User: The target is the SKP1-like protein from Arachis.

Target sequence: MGSPLKKIMLCSSEKEIFSVEEQVMVQHSVIINNMIEDGSYNHEESKIPLDCVDSKTLKKVIDYCTHHTHHHNDNQEDLEAWDAQFLNVDSNGLYDLLMAANYLEIRNLMDLIYRTIKNMIKGKKIDEIRRILNIKDHGFTPEEEEQNRKEYPHFY

Starting binder: SNEYLVELLRELLEEALEVAEKVEEMSVEEIEALLATPKMLKNWVKRLKDKEMREELADAVEEIEKAMEYIERVIRRKKQ

Computed backbone of the complex, before any changes:
């Protein structure tokens, strides 16, 4: 039987506590890694206050870091599919996630968000653009797809 | 870091401005579909709490606002 993995406690702006594996956060967040390396965090009595990150966003940050730590060896297609579903959020959610990634210095998450927005700008297929702009829109009928191909051929 | 965030947002704003150069060739529906992203980026910069970051991006936001005003005029002409 192995020893339990070391955990750290993160405290959201709403004062909700999230216990997460230390390796998950230090691997992705420069800020948290620095706190642990310089000894300013006491595992037994301390919480890391994240006063500018709400609970909803912190959950998503933790999900991102956990997935990319434990599924590092997945093939590229599976990783891209997960990332696409992970970022299937509205504009406010995407903004909050980018601000949290910047605050915690999680570069790979910032870069993923950047690439996602860049693709929205560079004329992705109209169906993909509608999905990104309207998270609740889950697709077109076959008739609508045919009409879109006629009207927007450079997006197809 | 805040410096990296400013760099990313500036690049996105500049790429959104490049799309504006193509609107004369686009249909109204294509233009309307693409306007949401520039609006989103402008609102994001305005929401930034750090005043220095907002000031560093102010010129790019102003250019986007002017481009969006132009685009709206193009839309009106195409609909007549």

Advisor: All structures and binding changes discussed here are computed predictions, with none measured in the lab.

User: The first variant is L8G + A36G + E72R. The binder's L8 packs against target M110 and Y114, while A36 and E72 have no lasting contact. What happens?

Advisor: It scores above the starting design and becomes the parent sequence. G8 only grazes target Y114, but the binder shifts, and its Y4 gains packing and a backbone hydrogen bond there. Binder E11 trades its hydrogen bond to Y114 for a salt bridge with target K118. Removing the leucine may let helix 1 settle differently, though no single replacement can be credited.

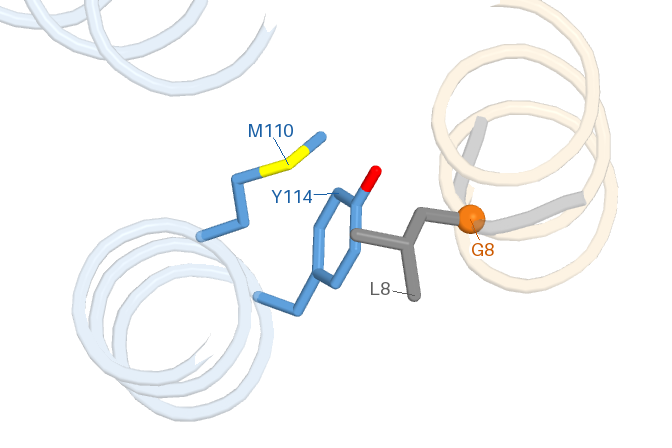
L8G beside target M110 and Y114, with the old side chain gray, the new one orange and target residues blue. Each close-up shows one of several predicted models, with close polar atoms joined by dashes; some don't hold up in repeat predictions, and the text doesn't count them.

User: What about Y4F + L5Y + E11A? Y4 touches target R107, M110, D111 and Y114, L5 lies against target L98, M99, N102 and M110, and E11 pairs with target K118.

Advisor: Predicted affinity decreases sharply, and the binder cannot be placed reliably. Possible causes include losing the hydroxyl that bonds to target D111, crowding the leucine's site and removing the salt bridge.

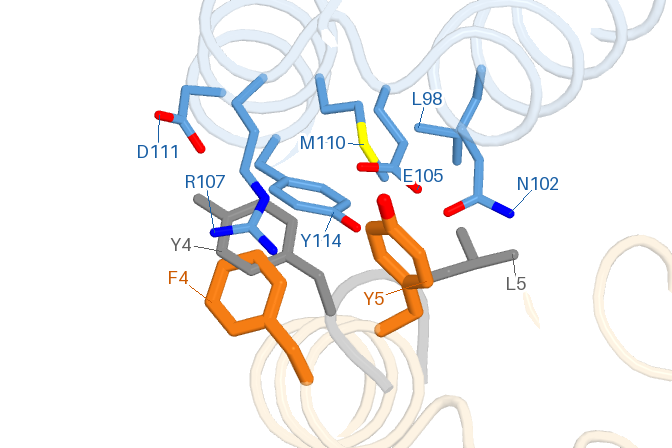
Y4F and L5Y laid onto the earlier pose, near target L98, N102, M110 and D111.

User: Next is A33G + W44M + E55D. A33 brushes target K125, and E55 has no regular partner. W44 hydrogen-bonds to target S91 and packs against L94, Y95, L98 and I117.

Advisor: This variant scores below the parent. M44 loses target S91 and L98, while G33 gains a backbone hydrogen bond to target K124. Methionine lacks tryptophan's broad ring and NH donor, which plausibly contributes.

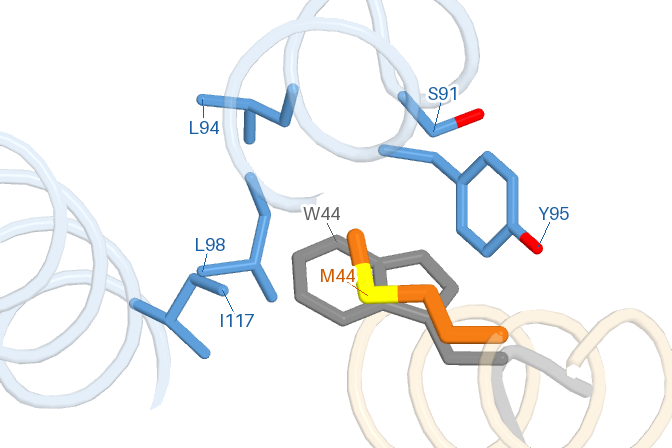
W44M among target S91, L94, Y95, L98 and I117.

User: And L12I + E29K + W44M? L12 rests on target Y114, I117 and K118, E29 has no stable contact, and W44 sits as before.

Advisor: The combination is predicted to diminish binding greatly. The pose moves, I12 keeps the leucine's partners, and M44 again loses target S91 and L98. The contacts don't explain why this drop is larger.

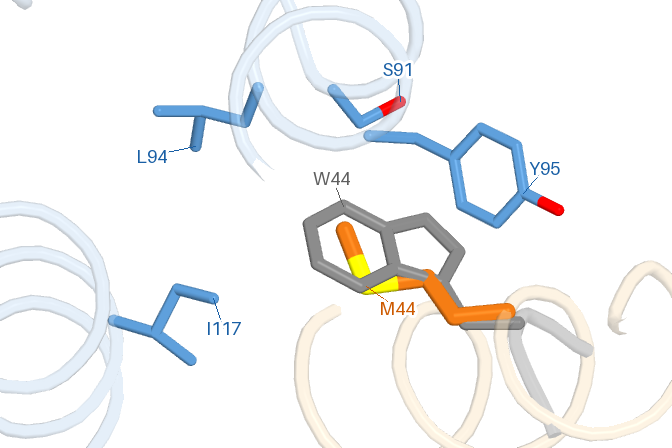
W44M near target S91, L94, Y95 and I117, with the old binder laid onto the new pose.

User: What does A16G do alone? A16 packs against target I121.

Advisor: It is predicted to be harmful. G16 hardly reaches I121, and binder V19 loses that contact too. In this pose the methyl group seems to support a small hydrophobic patch, and glycine may also loosen the helix.

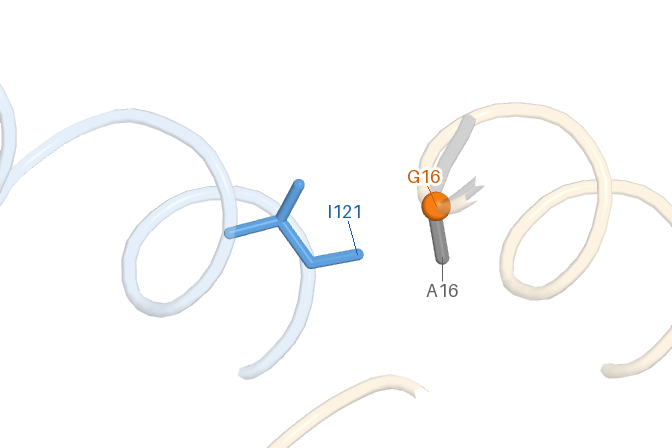
A16G beside target I121, with the old binder laid onto the new pose.

User: How about Y4L? The tyrosine packs against target R107, M110 and Y114, with a hydrogen bond to D111 and a backbone one to Y114.

Advisor: Predicted affinity decreases. L4 keeps the backbone bond but packs only against target R107, and binder S1 gains a backbone bond to target N102. Leucine offers neither a ring nor a hydroxyl, which probably costs it here.

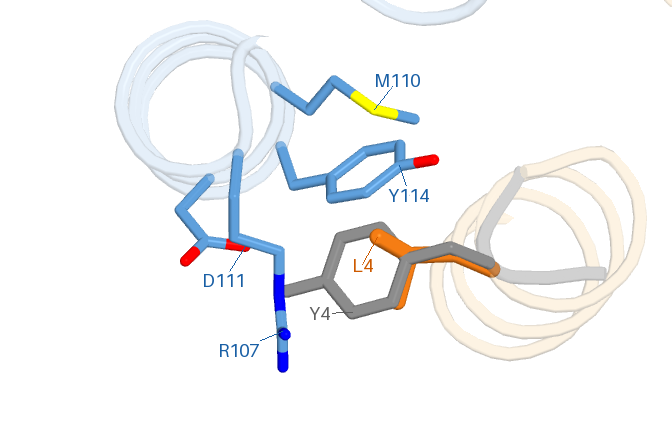
Y4L with target R107, M110, D111 and Y114.

User: Now E11A + T37K + W44N. E11 pairs with target K118, T37 touches target I121, and W44 covers the patch around target L94 and L98.

Advisor: It scores far below the parent, with no dependable pose. A small polar asparagine and a charged lysine seem poorly suited to these hydrophobic surfaces, and the salt bridge is also removed. Their separate effects are unknown.

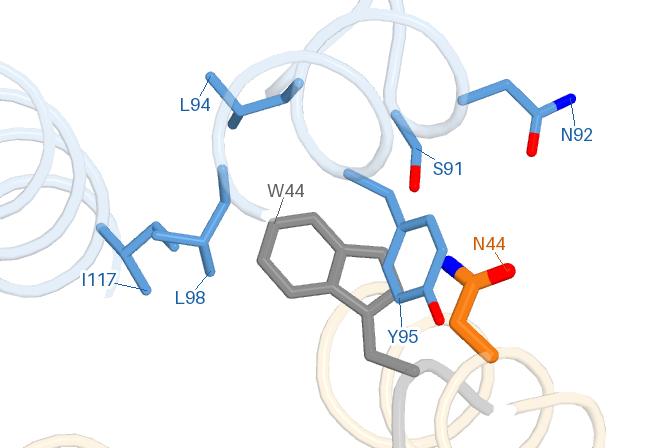
W44N laid onto the earlier pose, near target S91, L94, Y95 and L98.

User: What of L5E + L12Y + E15D? L5 sits by target L98, M99 and M110, L12 by target Y114 and I117, and E15 against target K118.

Advisor: These are predicted to be very harmful together, and no trustworthy complex emerges. Glutamate would put a charge on a largely nonpolar patch, and tyrosine may be too bulky at position 12.

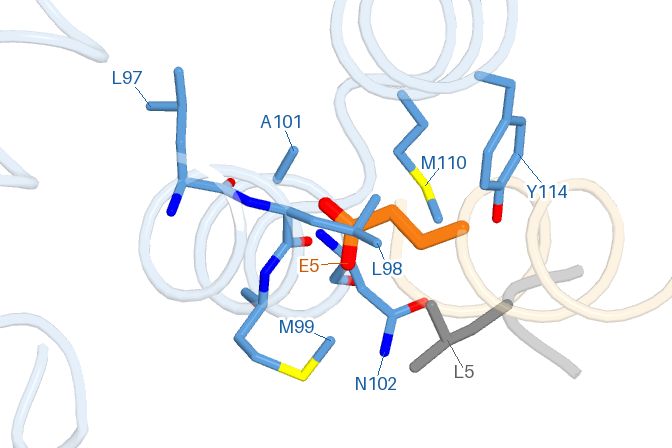
L5E laid onto the earlier pose, near target L98, M99, N102 and M110.

User: E11R reverses the charge that pairs with target K118. How does it fare?

Advisor: The replacement is predicted to diminish binding. R11 holds no lasting contact, although binder L12 and E30 gain packing against target I121 and I126, respectively. Losing the salt bridge and placing a positive charge near lysine is the likely cost.

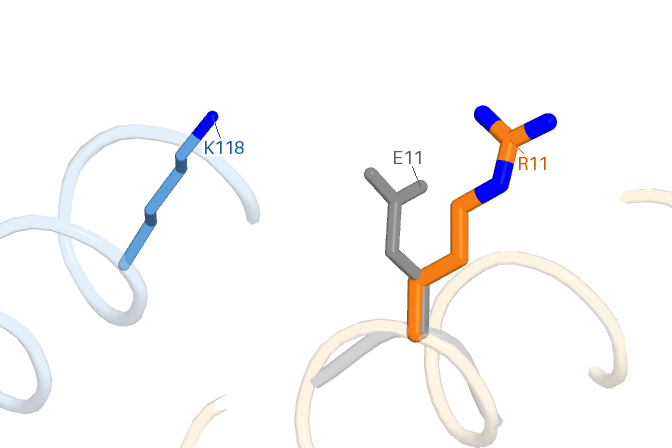
E11R beside target K118.

User: What about I31A? I31, in helix 2, has no regular contact with the target.

Advisor: Predicted affinity increases, and this variant becomes the parent sequence. A31 makes no steady contact either, but the pose shifts. Binder E15 stops packing against target K118, and binder A16 loses its packing against target I121. Those losses don't explain the gain, which may come indirectly from how the helices sit.

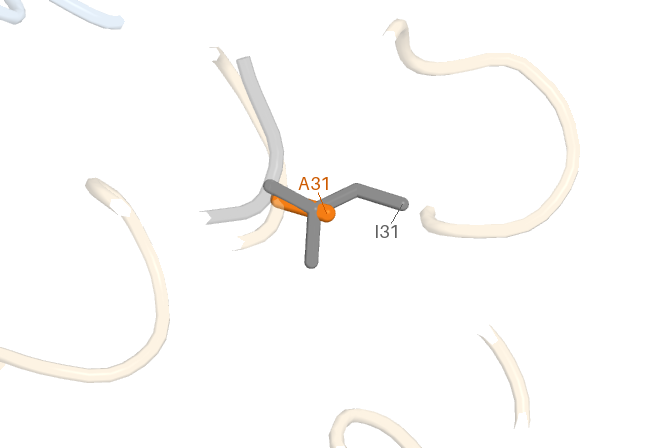
I31A with the old binder laid onto the new pose and no target residue close enough to draw.

User: And R76A? R76, in helix 3, also lacks a stable target partner.

Advisor: It is predicted to be harmless but no help, so the parent stays. The binder moves and A76 gains no contact, suggesting that this side chain matters little to the interface.

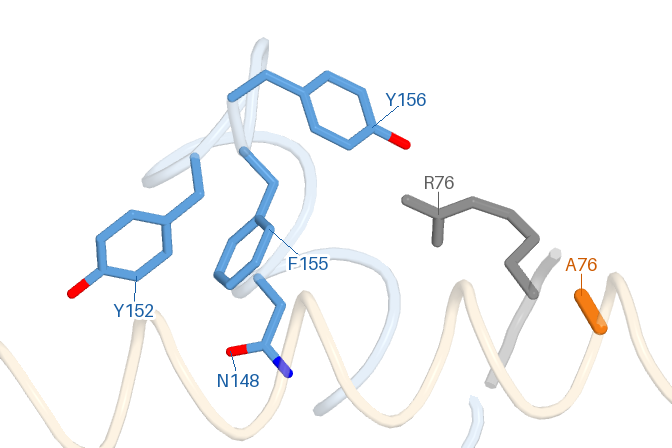
R76A with target N148, Y152, F155 and Y156.

User: Next is G8A + E15M + E69N. G8 grazes target Y114, E15 now touches target I121 and forms a salt bridge with K122, and E69 has no lasting contact.

Advisor: The variant scores below the parent. M15 packs against target K118 and I121 without a salt bridge, and N69 hydrogen-bonds to target N148. A8 packs against target Y114, while binder Y4 loses its hold there and binder E11 returns from K118 to Y114. This reverses the first variant's rearrangement, hinting that even a methyl at position 8 gets in the way, though the other replacements could contribute.

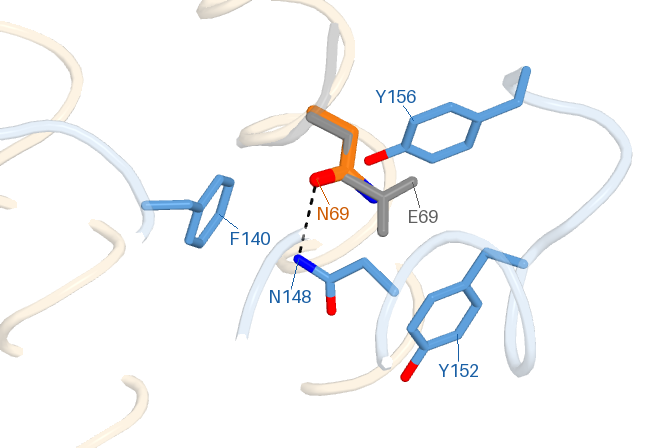
E69N near target F140, N148, Y152 and Y156, with the old binder laid onto the new pose.

User: How about S1H + L35Y + R72V? S1 skims target N102, E105 and R107, L35 has no regular partner, and R72 now rests on target F140.

Advisor: It scores about level with the parent, which is kept. In a shifted pose, Y35 takes up target F140 and V72 meets target N148 and Y152. Extra contacts in this region apparently add little.

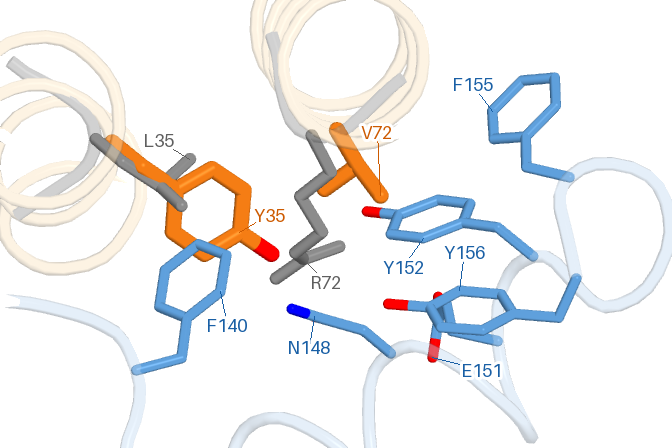
R72V and L35Y near target F140, N148 and Y152.

User: What happens with A16G + A33G + D50S? A16 now only brushes target I121, A33 packs against target I126 and I129, and D50 has no stable contact.

Advisor: Predicted affinity is essentially unchanged, and the parent stays. The pose shifts, both glycines make only glancing contact, and binder E11 gains packing against target K118. A16G may cost less now because the alanine has already lost its close fit.

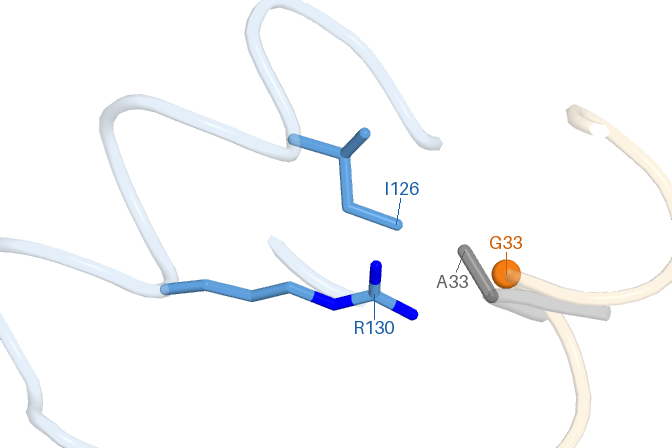
A33G near target I126 and R130, with the old binder laid onto the new pose.

User: And E15D + E69F + Y70H? E15 contacts target I121 and K122, while the other two have no lasting partners.

Advisor: The set is predicted to be neutral and is not carried forward. The binder shifts, D15 forms salt bridges with target K118 and K122, and F69 packs against target F155 and Y156. Either acid seems acceptable beside these lysines.

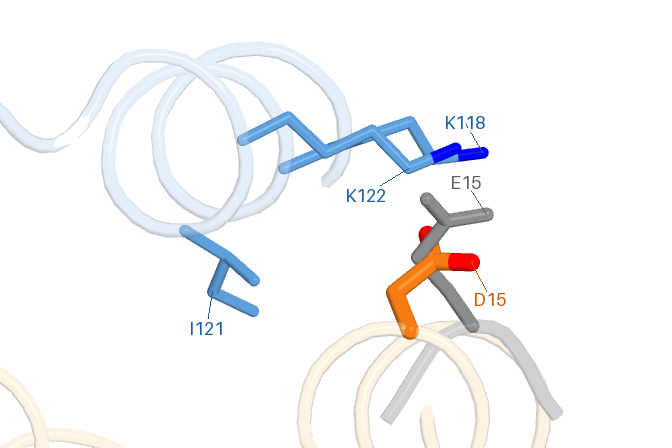
E15D with target K118, I121 and K122.

User: Now L5D + L12F + R76S. L5 still lies against target L98, M99, N102 and M110, and L12 against target Y114, I117 and K118. R76 has no steady contact.

Advisor: Predicted affinity decreases steeply, leaving no reliable pose. An acid at position 5 again comes with an aromatic ring at 12, so an unfavorably buried charge and crowding cannot be told apart.

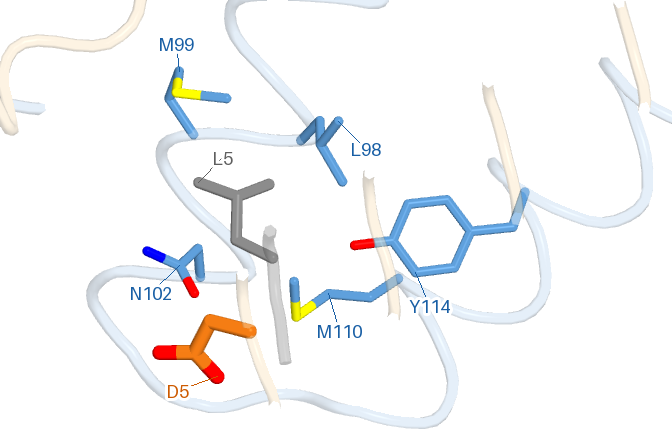
L5D laid onto the earlier pose, near target L98, M99, N102, M110 and Y114.

User: What about Y4M + L35Y + Y70F? Y4 contacts target R107, M110, D111 and Y114, and the other two have no regular partners.

Advisor: It scores roughly the same as the parent, which is retained. M4 keeps only target R107. As the pose shifts, Y35 reaches target F140 and E144, binder T37 meets target I129, and binder S1 bonds to target N102. These gains may offset the tyrosine's loss.

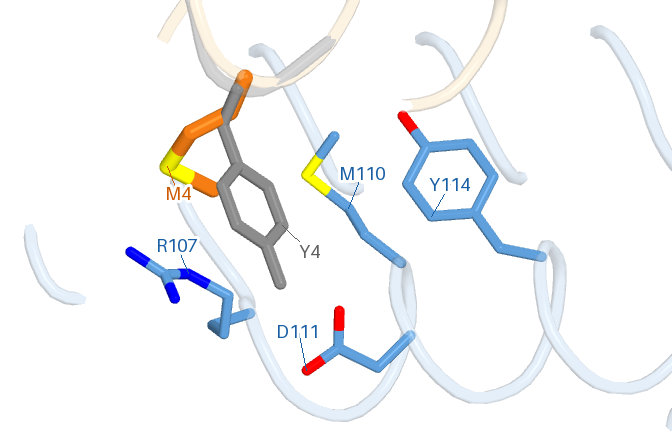
Y4M with target R107, M110, D111 and Y114.

User: Which design is best overall, and what does this target want?

Advisor: The best carries L8G + I31A + A36G + E72R and scores far above the start, with a confidently predicted interface.

Final sequence: SNEYLVEGLRELLEEALEVAEKVEEMSVEEAEALLGTPKMLKNWVKRLKDKEMREELADAVEEIEKAMEYIRRVIRRKKQ

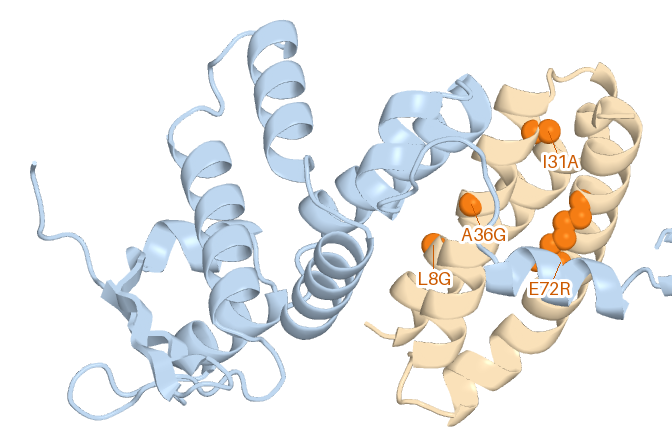
The final complex, with the target pale blue, the binder pale orange and side chains that differ from the start as orange spheres.

The predictions favor a hydrophobic center: binder L5 against target L98, M99 and M110, L12 against target Y114 and I117, and W44 across target L94, Y95, L98 and I117. Every variant replacing one of these scores lower, though always alongside other replacements. Tyrosine is preferred to leucine at binder position 4, where it reaches target D111 and Y114, but it is not indispensable.

Around that center, the predictions favor acids at binder positions 11 and 15, facing target K118 and K122. Binder R47, never replaced, pairs with target D96. Alanine at binder position 31 helps, apparently indirectly, and glycine seems to suit position 8.

They argue against a positive charge at 11 and, less certainly, against charges at 5, aromatic rings at 5 or 12, and smaller side chains at 44. Adding contacts around target F140 to Y156 brings no clear predicted gain.